Q: The target is a DUF1904 domain-containing protein from Clostridium, and the binder is a 93-residue minibinder.

Target sequence: MPQIKIRGLKESEVCKISKDMVDELQTLLKCPREYFTIELIPTTLIKDGEVVAPYAFVEIGWFDRGQQTQDMVAGIVTKHVLETGHESVDIMFTAFKESSYYENGMHF

Starting design: HLSPEDRAQQAEKAELVAQAFELLAELQSTVVNAKFLTDAQRHHLLVKLDILSAKVFRKEDSPEADEEHYQSIREYYQEILEIKAEIEEYKAQ

Predicted structure:
Amino acid sequence: MPQIKIRGLKESEVCKISKDMVDELQTLLKCPREYFTIELIPTTLIKDGEVVAPYAFVEIGWFDRGQQTQDMVAGIVTKHVLETGHESVDIMFTAFKESSYYENGMHF
Amino acid sequence: HLSPEDRAQQAEKAELVAQAFELLAELQSTVVNAKFLTDAQRHHLLVKLDILSAKVFRKEDSPEADEEHYQSIREYYQEILEIKAEIEEYKAQ
Repeated sequence: MPQIKIRGLKESEVCKISKDMVDELQTLLKCPREYFTIELIPTTLIKDGEVVAPYAFVEIGWFDRGQQTQDMVAGIVTKHVLETGHESVDIMFTAFKESSYYENGMHF
Repeated sequence: HLSPEDRAQQAEKAELVAQAFELLAELQSTVVNAKFLTDAQRHHLLVKLDILSAKVFRKEDSPEADEEHYQSIREYYQEILEIKAEIEEYKAQ
């Protein structure tokens, strides 16, 4: 259940890239697209008392598939985000533990 | 320069991993499309399948980690068969 949280992009940009990005991720991970959730997180970035322009930041929570696969996922997400015209993107992965993932009060 | 015995073991592992991916793909497609599942049952099964898919998919960076993955793949395959049985149980009710 990959959870993709995107900051620093516009809603129109996320909608524009979401289908093709998930198509590539689905092909790589050999999984149904129903596994993916994409959220846009509205962000006001503050630096030293000033509101500053946000930068593209993507947080990906998932059941970990190892470093090599993670690098490939990061490459796909990076490609699609940069195609929107952003100069850079940061991506952070958080690996889910099975015992930390709960459904209706019971972990997996 | 693997011995014949080592090459046979690598071939057995590759076949078991391929069988696990094939079964996972089949079950994932079944669960996504199954009209006999409630939305709650479908979600529960997809999370279980995602967990096992991640475990089977994992490619390790060292020989020790790869050997450990091979030893575990038989256990993962049995867990996938248990999910298959769970799906068949829902289908039969």

How does this design sit on the target?

A: Every structure and outcome here is a computed prediction, untested by experiment. The binder's second helix supplies most of the interface. Its D50 forms a salt bridge with target R65 and a hydrogen bond to the backbone of target M1. Binder V47, I51 and A54 cover an aromatic patch made of target F63, Y101 and F108, while binder F57 lies against target L28, L29, R65 and T69. From the first helix, binder Q28 and V32 meet the target around P32.

Q: What does E12K do in the binder's first helix?

A: Predicted affinity rises, and this variant becomes the template on which further substitutions are made. Neither glutamate nor lysine holds a steady contact with the target, so the contacts do not explain the gain.

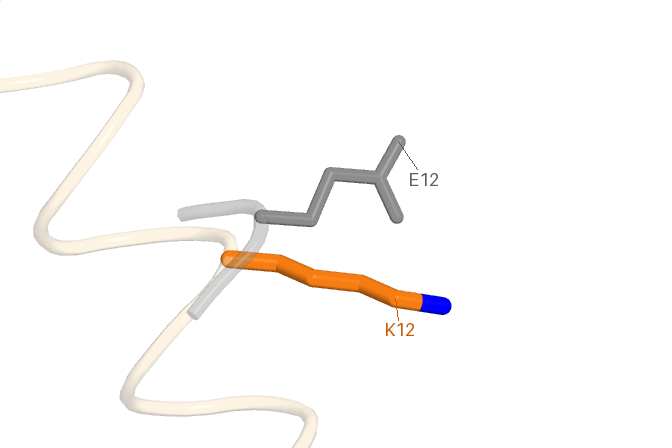
E12K, with the old side chain gray and the new one orange; target residues, blue in close-ups, are too distant to appear. Here and below, any dashes link polar atoms that lie close in one sampled model; only those that persist from model to model count as bonds in the text.

Q: And D50K, in the second helix?

A: Predicted affinity falls sharply. The variant has no reliable modelled placement, so its contacts are unknown. Lysine would put a positive charge where aspartate pairs with target R65, making repulsion a plausible cause.

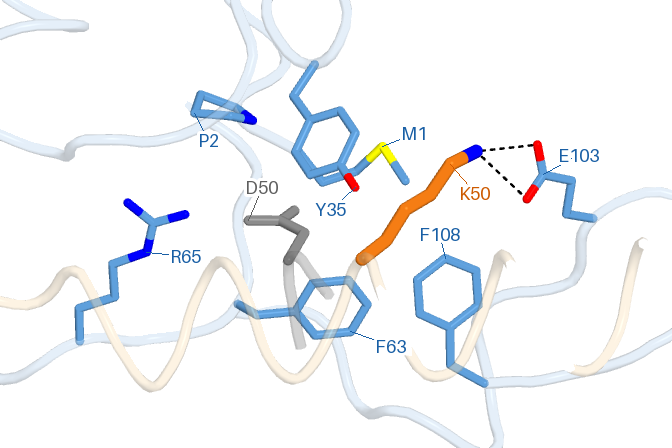
D50K among target M1, Y35, F63 and R65.

Q: How about F21Q, V32F and V47L together?

A: That variant scores far below the template. Binder position 21 lets go of target K30, position 32 keeps target E34 but loses P32, and position 47 loses target F63. New contacts elsewhere, including binder H43 with target M1, apparently do not compensate. No single substitution can be blamed.

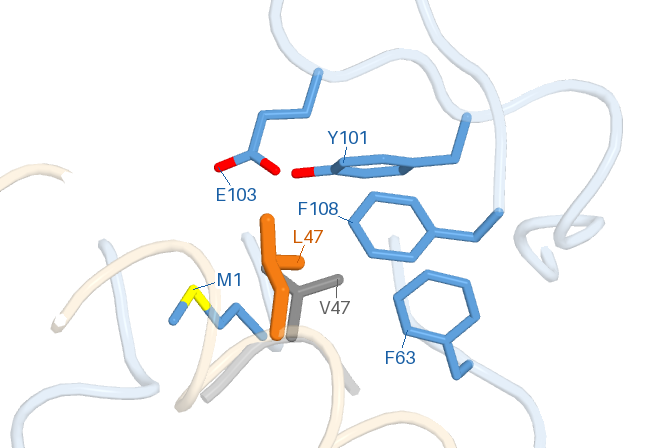
V47L beside target M1, F63, Y101 and F108.

Q: What happens with L49F, I51V and A54N, all in the second helix?

A: The combination is predicted to be very harmful. Binder position 49 only grazes target Y35 either way, and valine keeps the partners of I51. N54 gains a hydrogen bond to the backbone of target D64 but loses contact with R65, while binder Q28 and V47 also lose contacts. The larger side chains may shift how the helices sit.

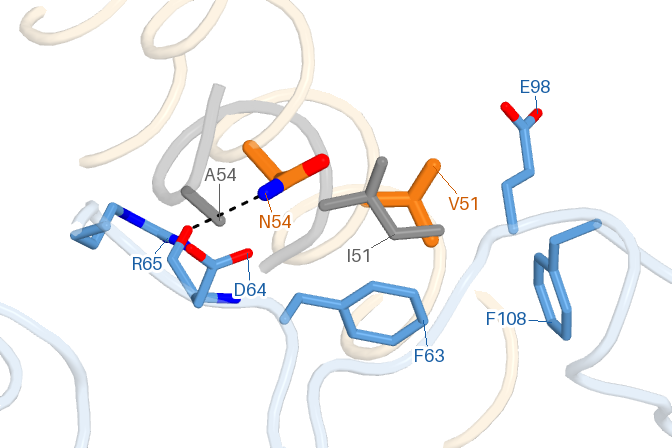
I51V and A54N with target F63, D64, R65, E98 and F108.

Q: What about D61G, at the end of that helix?

A: It scores about level with the template, which is kept. Aspartate only brushes the target around R65 to T69, and glycine just reaches Q68. Binder F57 loses several contacts while binder K59 gains backbone hydrogen bonds to target R65 and Q68, so the changes may cancel.

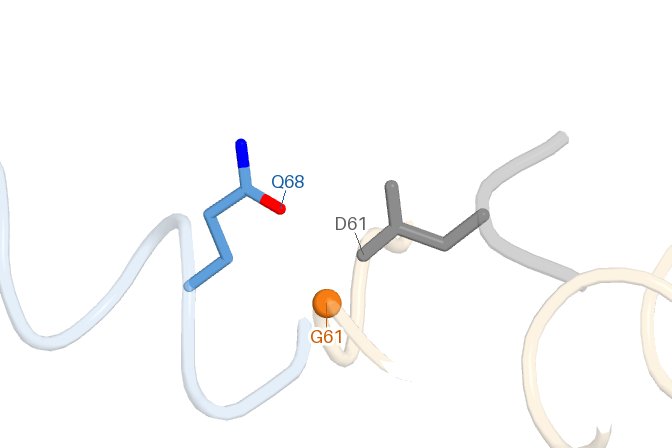
D61G near target Q68, with the old binder laid onto the new pose.

Q: And V32A, in the first helix?

A: Predicted affinity falls steeply. Valine rests against target P32 and E34, whereas alanine reaches only P32. Binder S53 gains a hydrogen bond to target R65, but the surface covered by valine's two methyl groups seems to matter more.

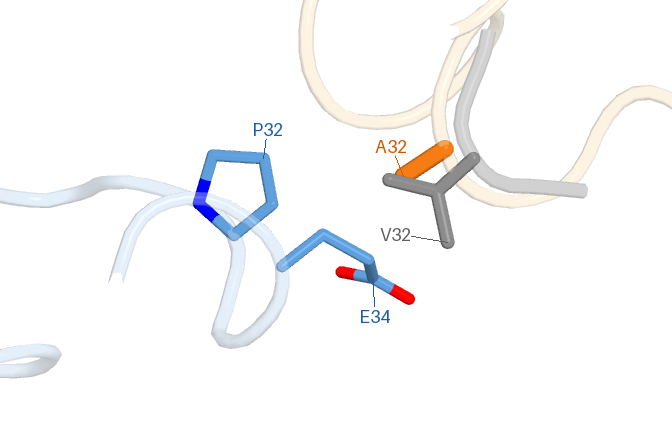
V32A beside target P32 and E34.

Q: How do D50F, S53D and R58E fare?

A: Together they score far below the template. F50 touches more target residues but gives up the salt bridge to R65 and the hydrogen bond to the M1 backbone. Binder D53 pairs with target R65 instead. At binder position 58, a hydrogen bond to the backbone of target D64 gives way to two neighbouring negative charges. Both the lost bonds and that repulsion could contribute.

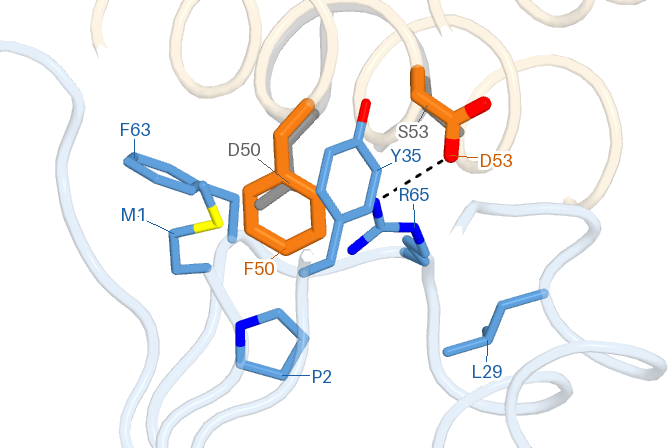
D50F and S53D with target M1, L29, Y35, F63 and R65.

Q: What about L49M with F57H?

A: The pair is predicted to be harmless, but brings no gain and is not carried forward. Methionine, like leucine, hardly reaches target Y35. Histidine loses target K30 and T69, yet stays against L29 and R65 and hydrogen-bonds to the L29 backbone. A flat ring with an added polar bond may be a fair exchange.

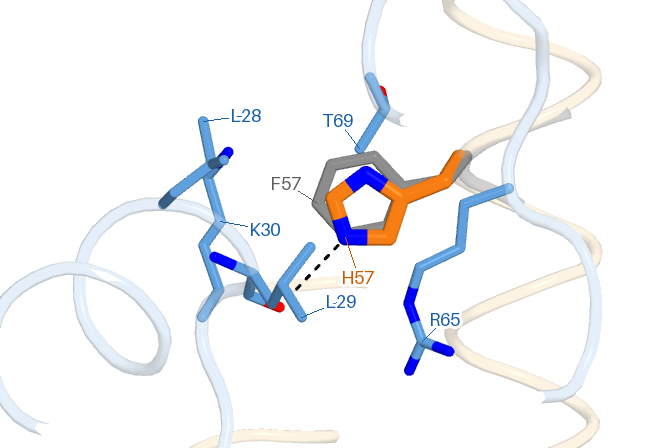
F57H among target L28, L29, K30, R65 and T69.

Q: And I51V by itself?

A: Predicted affinity is about unchanged, and the template keeps I51. The shorter valine still meets target F63 and E98, though it loses F108. This suggests that the earlier drop with L49F, I51V and A54N comes from the other substitutions or from their combination.

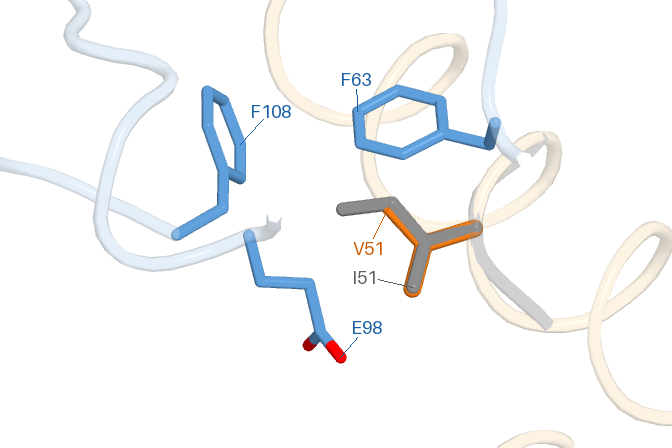
I51V beside target F63, E98 and F108.

Q: What comes of D50Y with F57D?

A: Predicted affinity falls a long way. Y50 spreads over target M1, P2, Y35 and F63 and bonds to the F63 backbone, but loses aspartate's bonds to M1 and R65. Binder D57 forms salt bridges with target K30 and R65 while leaving L29 and T69. The new charge pairs apparently cannot replace the original one plus the ring's packing.

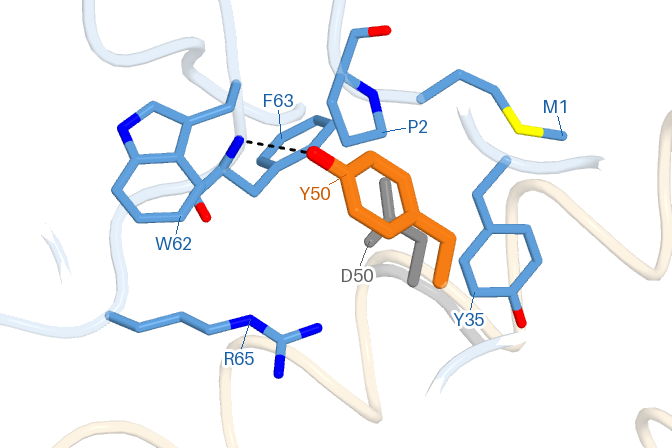
D50Y with target M1, P2, Y35, F63 and R65.

Q: And F57Y, which adds a hydroxyl?

A: It scores below the template. Tyrosine keeps target K30, R65 and T69 and hydrogen-bonds to the L28 backbone, but loses L29. Fitting the hydroxyl may draw the ring away from that leucine, which both phenylalanine and histidine touch.

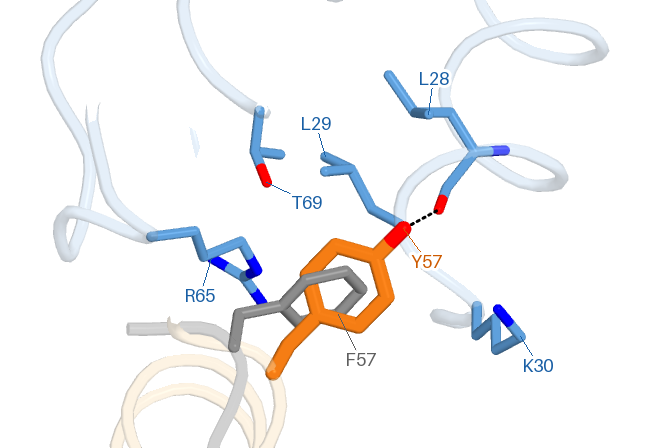
F57Y among target L28, L29, K30, R65 and T69.

Q: What do S29A and A40G do?

A: The pair is predicted to be helpful, and both join E12K in the template. Binder position 29, in the first helix, has no lasting target contact, and position 40, in the second, only skims target E103 before and after. The contacts reveal neither the reason nor which substitution matters.

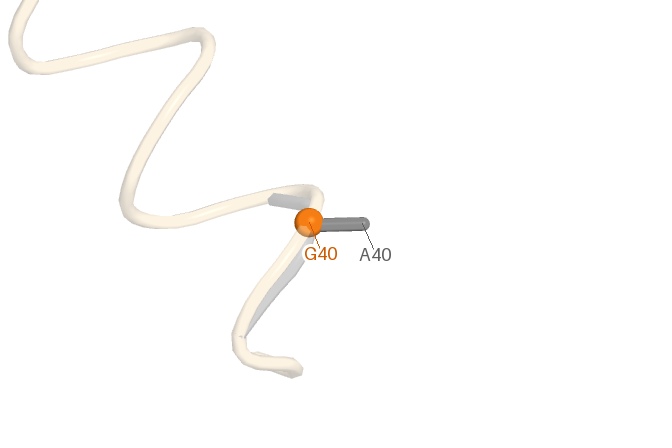
A40G, with no target residue near enough to be drawn.

Q: How about Y70F, in the third helix?

A: Predicted affinity falls. Neither ring has a steady target contact. Elsewhere, binder F21 and Q28 lose their hold on target K30 and binder L46 loses a backbone hydrogen bond to target Y35, although binder R58 gains a salt bridge with target D64. The effect is presumably indirect.

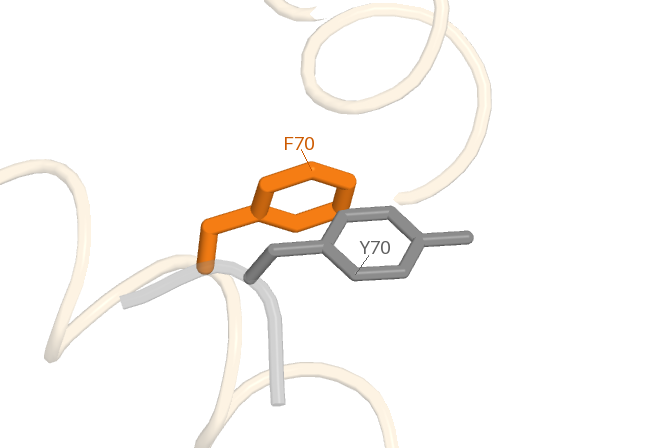
Y70F, with no target residue within drawing range.

Q: And G40A, K59M and Y70F together?

A: This variant scores above the template and replaces it. Position 40 returns to alanine, still just brushing target E103, while binder positions 59 and 70 have no steady target contact. Binder D61 even loses a hydrogen bond to the backbone of target Q67, so the contacts leave the gain unexplained. Since Y70F alone is predicted to be harmful, its companions seem to outweigh or alter its effect.

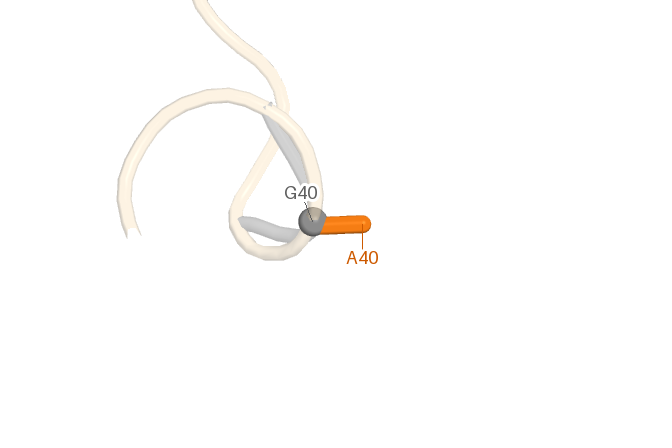
G40A, with no target residue close enough to show.

Q: What about F21K, Q28E and H44N?

A: They are predicted to be harmful as a set. K21 loses contact with target K30. Binder E28 keeps target P32 and Y35 but loses the hydrogen bond to the K30 backbone, perhaps because glutamate lacks glutamine's amide donor. Binder N44 still bonds to target E103, but loses a backbone bond there and the contact with F108. These losses cannot be weighed separately.

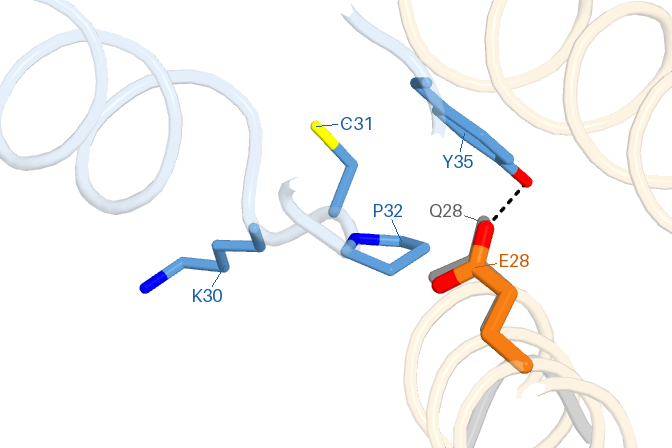
Q28E beside target K30, C31, P32 and Y35.

Q: How does D50Y fare alone?

A: It scores below the template. Tyrosine keeps a hydrogen bond to the backbone of target M1, adds one to that of F63 and touches more residues, but cannot form the salt bridge with R65. Binder H44 and V47 also lose contacts. Extra bulk seems a poor trade for the charge.

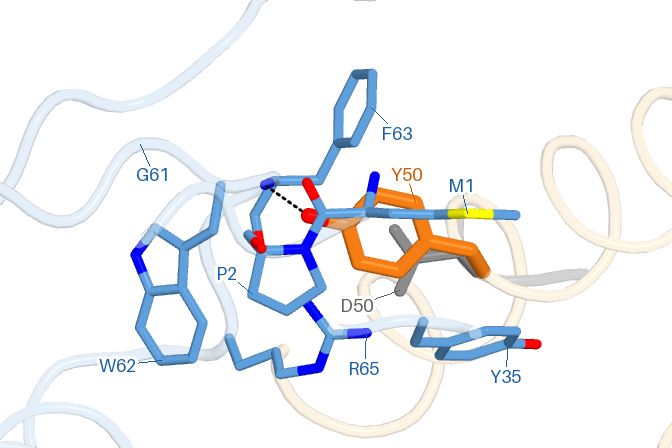
D50Y among target M1, P2, Y35, W62, F63 and R65.

Q: And D50Q?

A: Predicted affinity falls. Glutamine lies against target M1, Y35 and F63 without aspartate's hydrogen bonds or its salt bridge to R65. Every replacement tried here removes the negative charge and appears in a lower-scoring variant, which suggests that this site favors a carboxylate.

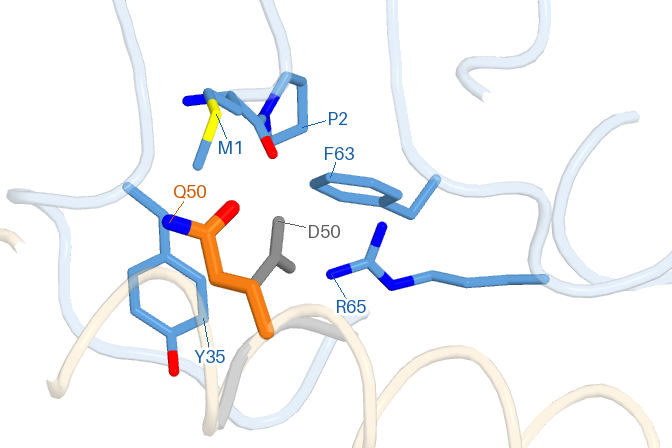
D50Q with target M1, P2, Y35, F63 and R65.

Q: What does D61Y do?

A: It is predicted to be harmful. In this template, D61 sits against target G66 and Q68 and hydrogen-bonds to the Q68 backbone; tyrosine merely touches Q68. Aspartate often suits the exposed backbone amides at the start of a helix, as the target has here. The neutral result for D61G comes from an earlier template without that bond, which may explain the difference.

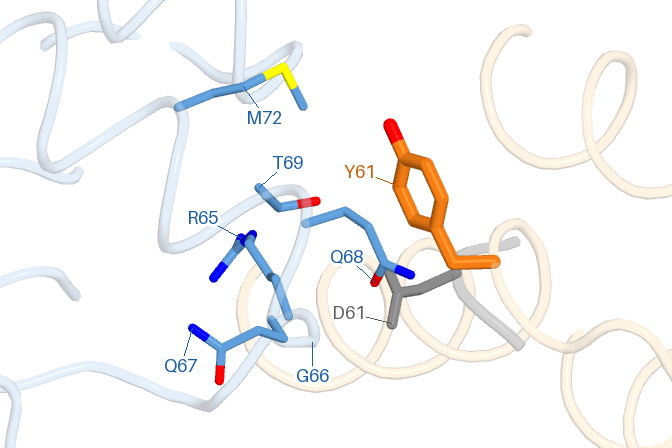
D61Y near target G66, Q67, Q68 and T69.

Q: And S53D with F57E?

A: The variant scores far below the template. Both new carboxylates form salt bridges with target R65, and E57 hydrogen-bonds to target T69. However, the ring's contacts with target L29 and K30 vanish, and binder F21 and Q28 also lose K30. With binder D50 already paired to that arginine, more acids may crowd like charges while sacrificing nonpolar packing.

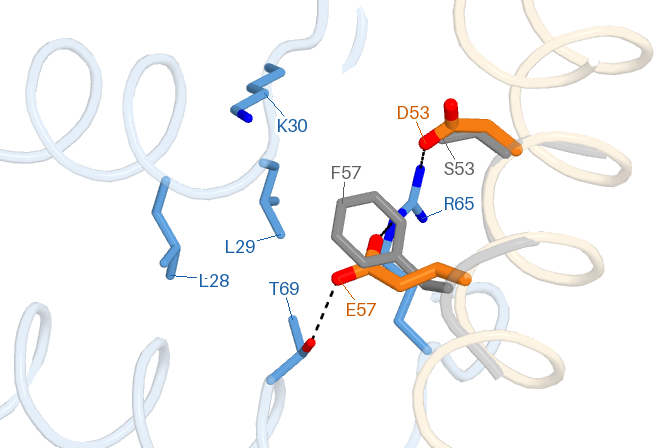
F57E and S53D among target L28, L29, K30, R65 and T69.

Q: Which design comes out best overall?

A: The template carrying E12K, S29A, K59M and Y70F. It scores far above the starting design, and its interface is predicted with confidence. None of these substitutions touches the target steadily, so any benefit is probably indirect.

Final design: HLSPEDRAQQAKKAELVAQAFELLAELQATVVNAKFLTDAQRHHLLVKLDILSAKVFRMEDSPEADEEHFQSIREYYQEILEIKAEIEEYKAQ

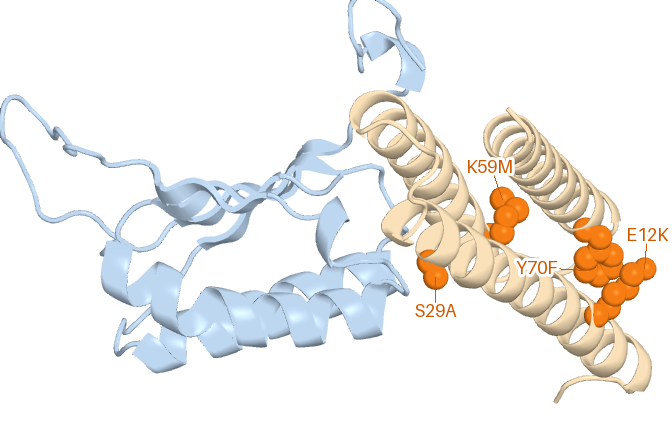
The final complex, with the target pale blue, the binder pale orange and side chains that differ from the start as orange spheres.

Q: What does this target want from a binder?

A: The predictions favor aspartate at binder position 50, pairing with target R65 and bonding to the M1 backbone. They favor valine over alanine at binder position 32, covering target P32 and E34, and a ring at binder position 57 that reaches target L29: phenylalanine, or histidine as seen alongside L49M. Compact nonpolar side chains at binder positions 47, 51 and 54 cover the target's aromatic patch, with valine tolerated at 51, and binder D61 suits the backbone of target Q68. Binder F21, Q28, H44 and R58 complete the rim, though the evidence for them, as for V47 and A54, comes only from combined substitutions.

The predictions disfavor neutral or positive residues at binder position 50, tyrosine at 57 or 61, and combinations that trade the ring at 57 for an acid. Added hydrogen bonds and salt bridges tend not to raise predicted affinity when they displace existing contacts. What the predictions favor is keeping this interface intact while varying the positions around it.